Biochemist: How does an antibody grip a patch where greasy side chains lie among arginines and lysines, whose charges are costly to bury? The target is ferrous iron transport protein A from Erysipelotrichaceae, and the binder is an Fv.

Target: MTTLSTIEIGQTVEVKKLDLDEATALRLQSLGMIIGTKITVLARKGKGTMIIDLRKTRFALGPSITEHIEVEHV

Starting design: VH: EVQLLESGGRLVQPGGSLTLSCAASGFTFDDYHMSWLRQAPGKGLEWVSGILGAGDFAYYAASVKGRFTISRDNSKNTLYLQMNSLTADDTAVYYCAKDDEDLDIPGYIEYWGQGTLVTVSS VL: DIQMTQSPSTLSASVGDRVNITCRASQSIAYFLAWYQQKPGKAPKFLMYKASNLATGVPSRFSGSGSGTEFTLTISSLQPDDFATYYCQHYFNFPITFGQGTKVEIK

Structural biologist: Every structure and outcome here is computed, and none has been checked by experiment. H: and L: mark the binder's heavy and light chains, each numbered sequentially, while target residues have no prefix. Each trial modifies the template, meaning the best design so far.

Biochemist: The first replacement is L:F92D, in CDR-L3. The phenylalanine rests against the target's helical residues L26, R27 and S30, and its backbone hydrogen-bonds to R27. What happens?

Structural biologist: The calculation disfavors it, and the aspartate cannot be placed reliably. A charge complementary to R27 probably fails to make up for the ring's broad surface.

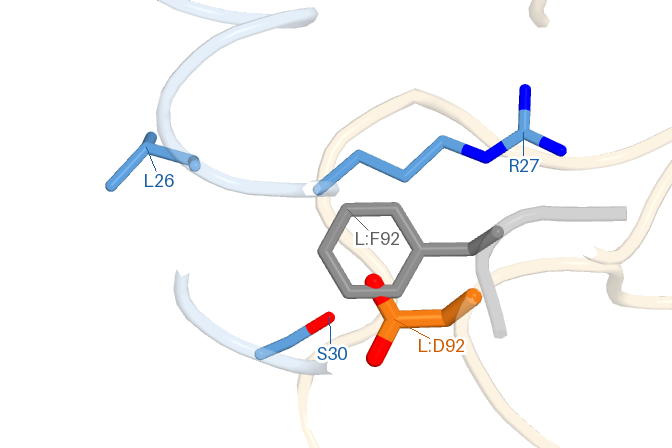
L:F92D is shown with the old side chain gray, the new one orange, and target residues L26, R27 and S30 blue. Here and below, any dashes link polar atoms that lie close in one sampled model; some don't hold up in repeat predictions, and the text doesn't count them.

Biochemist: What about L:Y31W in CDR-L1? The tyrosine hydrogen-bonds to D21 and touches A23.

Structural biologist: It is disfavored, so the tyrosine stays. The modelled arrangement is uncertain, but tryptophan lacks the hydroxyl that plausibly suits D21.

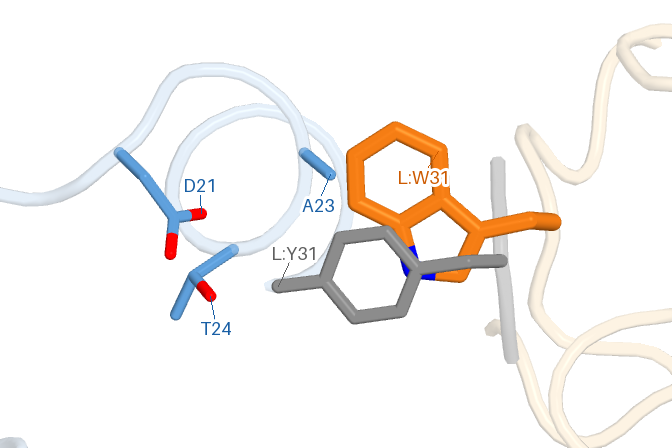
L:Y31W is shown with target residues D21, A23 and T24.

Biochemist: In CDR-H1, H:H33 only grazes A60. How does H:H33D fare?

Structural biologist: That is disfavored too, with no dependable geometry. So faint an original contact does not explain the loss.

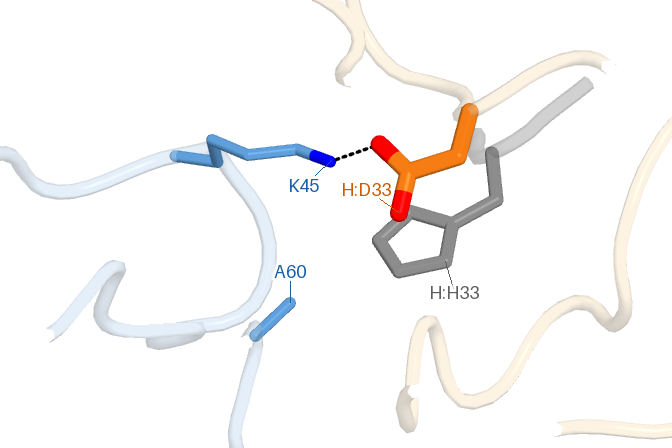
H:H33D appears beside target residues K45 and A60.

Biochemist: And H:Y59D in CDR-H2, where tyrosine hydrogen-bonds to the backbone of R58?

Structural biologist: The calculation disfavors it, leaving the starting design as the template. No trustworthy placement emerges; aspartate may be too short, or the wrong hydrogen-bonding partner, for that strand.

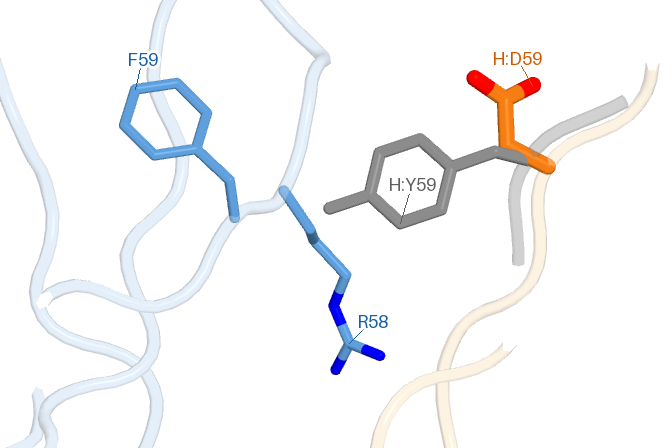
H:Y59D is drawn with target residues R58 and F59.

Biochemist: L:F32 in CDR-L1 lies against A23, T24 and R27. What does L:F32W do?

Structural biologist: It is favored and becomes the template. Tryptophan keeps those contacts and adds a hydrogen bond to the backbone of A23, so the indole probably helps by combining a broad face with an NH donor. Elsewhere, H:P106 gains contact with L31, while L:F92 loses its backbone bond to R27.

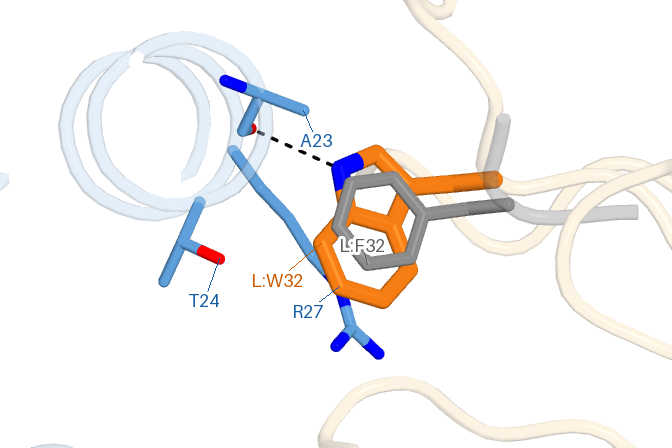
L:F32W is shown with target residues A23, T24 and R27.

Biochemist: The next trial combines H:G53W in CDR-H2 with H:I105P and H:P106V in CDR-H3. The glycine has no consistent partner, the isoleucine touches F59, and the proline touches L31 and makes a backbone hydrogen bond to R27. What is the result?

Structural biologist: The calculation favors the set, and all three enter the template. H:W53 spreads across R44, K45, T49 and I51, while H:P105 and H:V106 retain their predecessors' contacts. H:H33 meets A60, H:L103 meets R27 and H:D102 hydrogen-bonds to S64, though L:N93 leaves S30. Covering unused strand surface with tryptophan is a plausible explanation, but no replacement can be credited separately.

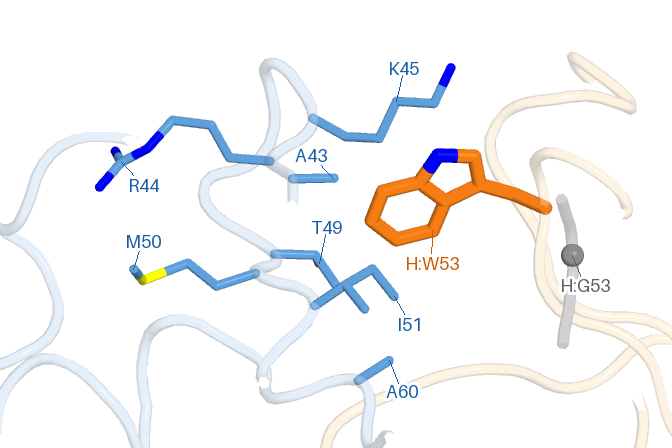
H:G53W appears among target residues including R44, K45, T49 and I51.

Biochemist: What about H:V106T? The valine contacts L31 and has that backbone bond to R27.

Structural biologist: The calculation is essentially indifferent, so valine stays. Threonine keeps the backbone bond and adds another hydrogen bond to R27, but gives up L31. H:L103 shifts from F59 to L28, and L:N93 also loses L31. The polar gain may simply offset the nonpolar loss.

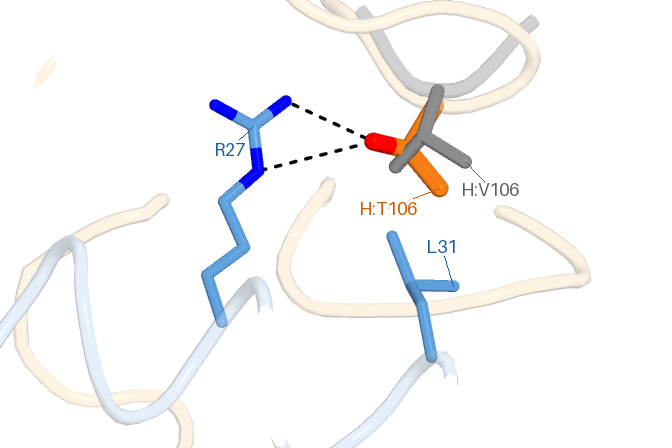
H:V106T is drawn with target residues R27 and L31.

Biochemist: H:D31 in CDR-H1 forms a salt bridge with K45. How does H:D31E compare?

Structural biologist: It comes out about level, and the template keeps aspartate. Glutamate touches K45 without the salt bridge, while H:L103 trades F59 for I65. That ion pair may contribute little, as is common where water competes for the charges.

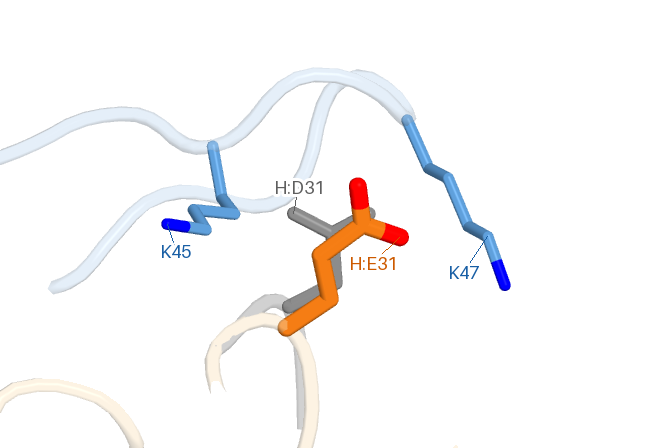
H:D31E is shown with target residues K45 and K47.

Biochemist: Then comes L:W32Y. The tryptophan covers A23, T24 and R27 and bonds to the backbone of A23.

Structural biologist: This is strongly disfavored. Tyrosine still touches A23 and R27 and hydrogen-bonds to T24, and L:F92 regains its backbone bond to R27. Losing the indole's breadth and its bond to A23 may matter, but phenylalanine lacks those too, so the contacts do not fully explain the size of the drop.

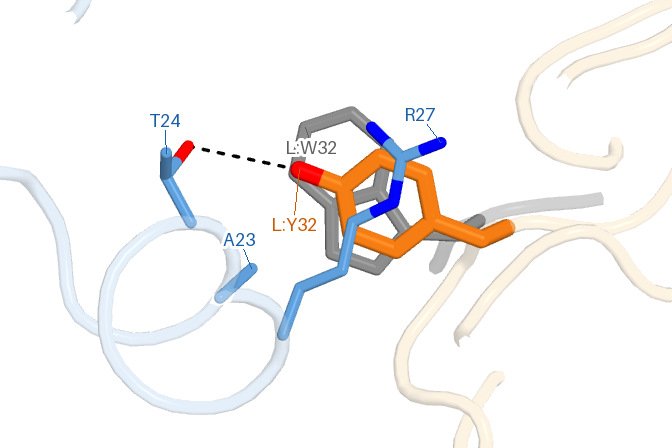
L:W32Y appears beside target residues A23, T24 and R27.

Biochemist: What does H:Y59H do, at the tyrosine that bonds to the backbone of R58?

Structural biologist: Histidine is favored and carried forward. It preserves that bond, and nearby H:F57 gains contact with L42 and I51. Given the aspartate result, I infer that this position suits a ring able to donate a hydrogen bond, and that a smaller one lets its neighbor settle closer.

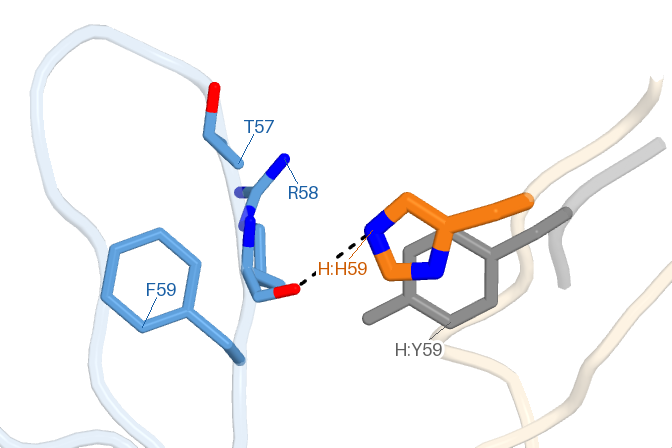
H:Y59H is drawn with target residues T57, R58 and F59.

Biochemist: And L:W32R, replacing the indole that lies along A23, T24 and R27?

Structural biologist: The calculation strongly disfavors it and finds no reliable position for the arginine. A flexible cation is probably a poor substitute for a broad ring, especially beside positively charged R27.

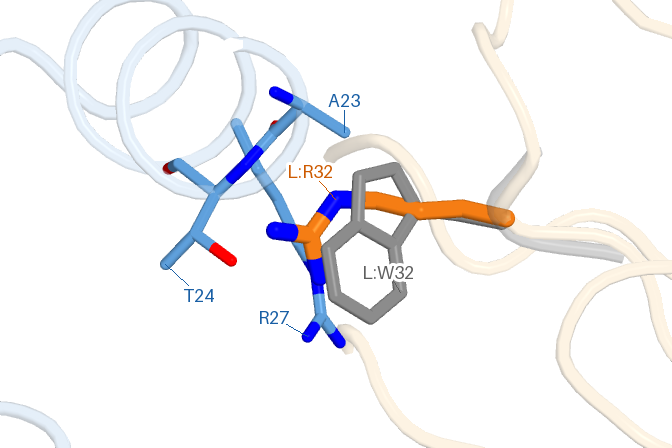
L:W32R is laid onto the earlier design's pose, with target residues A23, T24 and R27.

Biochemist: Another trial joins H:P105S, L:W32Y and L:Y91F. The proline touches F59, the tryptophan has its helix contacts, and L:Y91 in CDR-L3 leans on R27 and makes a backbone hydrogen bond to it. What follows?

Structural biologist: Together they are strongly disfavored, and their contacts are too uncertain to describe. L:W32Y could account for this, given its earlier result alone, so the other two cannot be judged.

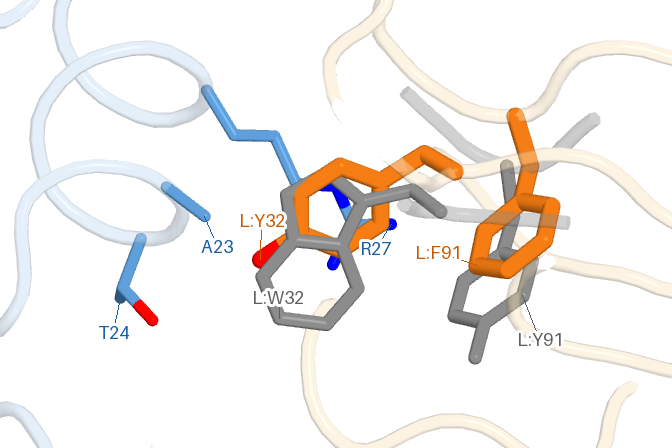
L:W32Y and L:Y91F are shown with target residues A23, T24 and R27.

Biochemist: What about L:Y91G alone, at that same tyrosine against R27?

Structural biologist: It is disfavored by a wide margin, with no well-defined arrangement. Glycine could in principle keep a backbone bond, so the likelier costs are the missing ring and a floppier loop.

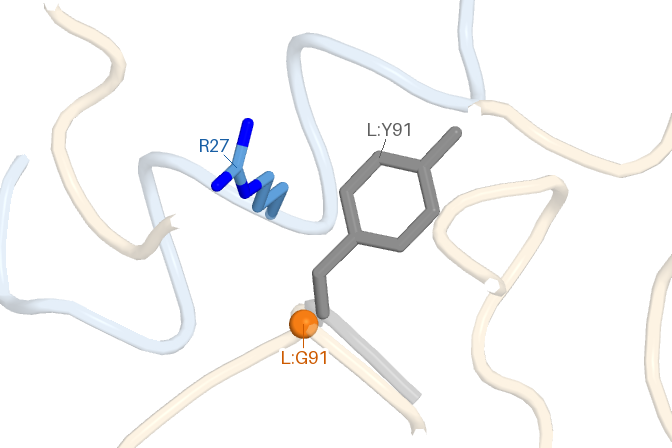
L:Y91G appears beside target residue R27.

Biochemist: H:F57 in CDR-H2 now contacts L42, I51 and R58. How does H:F57P fare?

Structural biologist: The calculation heavily disfavors it. Proline reaches only R58, and H:H59 loses its bond to that residue's backbone. Salt bridges appear from H:D30 to K45 and from H:D56 to R58, but apparently cannot repay the lost hydrophobic cover and possible loop distortion.

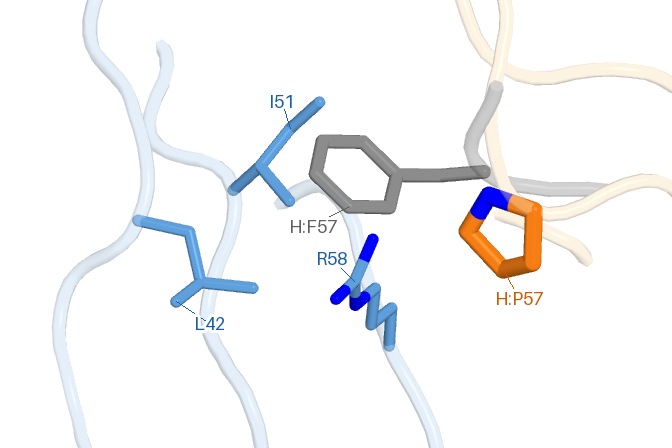
H:F57P is drawn with target residues L42, I51 and R58.

Biochemist: And H:P105F, where the proline sits against F59?

Structural biologist: That is strongly disfavored. Phenylalanine finds no lasting contact with the target. H:D31 loses its salt bridge to K45, H:L52 leaves I51 and H:W53 leaves R44, although new contacts form with K47, R58 and I65. The large ring probably fits poorly and shifts the heavy chain.

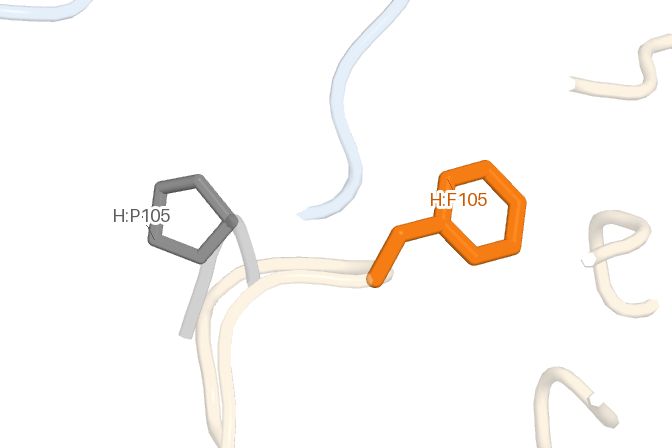
H:P105F is shown with the old binder laid onto the new pose and no target residue close enough to draw.

Biochemist: Next are H:W53F, H:L103T and L:W32I together. H:W53 spans A43 to K45 and T49 to I51, H:L103 in CDR-H3 brushes A60 and L61, and L:W32 covers A23, T24 and R27. What happens?

Structural biologist: The combination is strongly disfavored. H:F53 keeps only K45 and I51, and L:I32 only R27, while H:T103 meets G62 with a hydrogen bond between backbones. H:F57 slips from L42 and I51 to T57, H:D56 engages R58, and L:Y91 stops leaning on R27. Shrinking both tryptophans is a likely cause, though the effects cannot be separated.

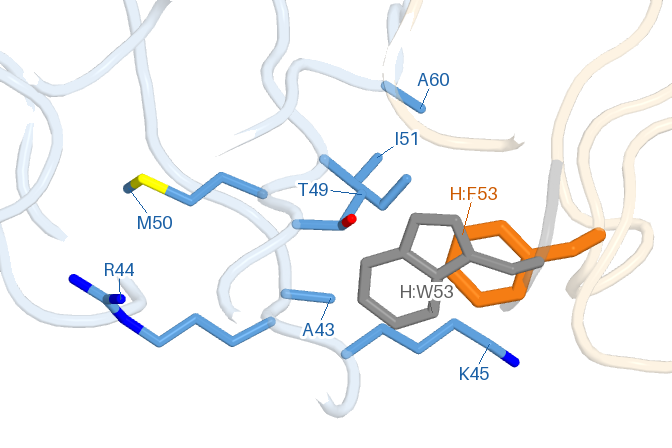
H:W53F appears among target residues including R44, K45, T49 and I51.

Biochemist: H:D30 in CDR-H1 makes a backbone hydrogen bond to K45. What about H:D30N?

Structural biologist: It is neither clearly favored nor disfavored, so the template stands. Asparagine only skims K45, suggesting that neither the bond nor this charge matters much.

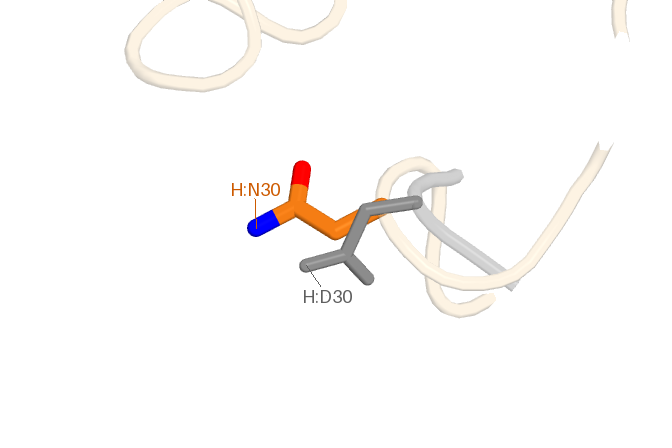
H:D30N is shown with no target residue near enough to draw.

Biochemist: What does H:L103D do, at the leucine that brushes A60 and L61?

Structural biologist: The calculation favors it, and it joins the template. Aspartate contacts G62, neighboring H:D102 forms a salt bridge with K45, and H:P105 reaches R27. In exchange, L:Y31 loses its bond to D21, and L:W32 no longer rests on A23 and T24. The benefit may be indirect, with CDR-H3 settling differently once a poorly buried leucine is gone. Threonine also reaches G62, but its accompanying replacements obscure the comparison.

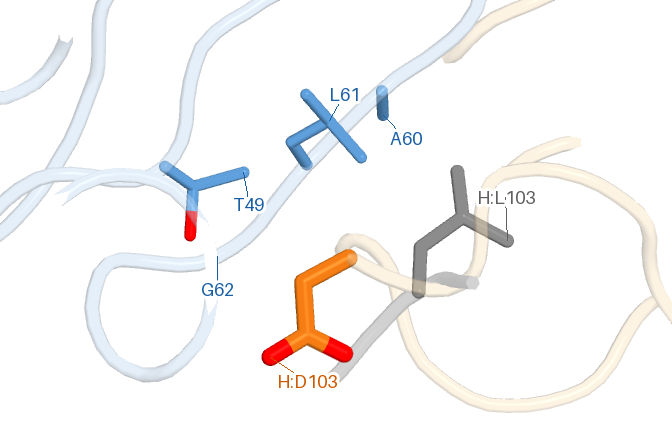
H:L103D is drawn with target residues T49, A60, L61 and G62.

Biochemist: Which design is best overall?

Structural biologist: It is the one carrying H:G53W, H:Y59H, H:L103D, H:I105P, H:P106V and L:F32W. It is strongly favored over the start, and its interface is predicted with confidence.

Final design: VH: EVQLLESGGRLVQPGGSLTLSCAASGFTFDDYHMSWLRQAPGKGLEWVSGILWAGDFAHYAASVKGRFTISRDNSKNTLYLQMNSLTADDTAVYYCAKDDEDDDPVGYIEYWGQGTLVTVSS VL: DIQMTQSPSTLSASVGDRVNITCRASQSIAYWLAWYQQKPGKAPKFLMYKASNLATGVPSRFSGSGSGTEFTLTISSLQPDDFATYYCQHYFNFPITFGQGTKVEIK

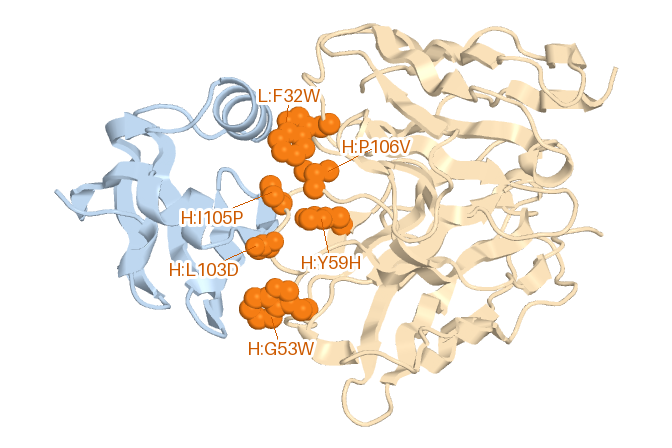
The whole final complex has the target pale blue, the binder pale orange, and side chains that differ from the start as orange spheres.

Biochemist: So what does this target want from a binder?

Structural biologist: The predictions favor aromatic cover on both parts of the site. On the helical side, L:W32 and L:F92 lie against R27, which also takes backbone hydrogen bonds from L:Y91, L:F92 and H:V106. On the strands, H:L52, H:W53 and H:F57 gather around I51, while the compact ring of H:H59 bonds to the backbone of R58. Between them, small H:P105 fits against R27, L31, F59 and L61.

Acids answer the positive charges, with H:D104 pairing with R27, and H:D31 and H:D102 with K45. Aspartate is also preferred to leucine at H:103. Conservative replacements at H:30, H:31 and H:106 make little difference.

The predictions disfavor aspartate at L:92, H:33 or H:59, tryptophan at L:31, tyrosine or arginine at L:32, glycine at L:91, proline at H:57 and phenylalanine at H:105. Overall, they favor keeping the well-fitted rings and placing charges around them.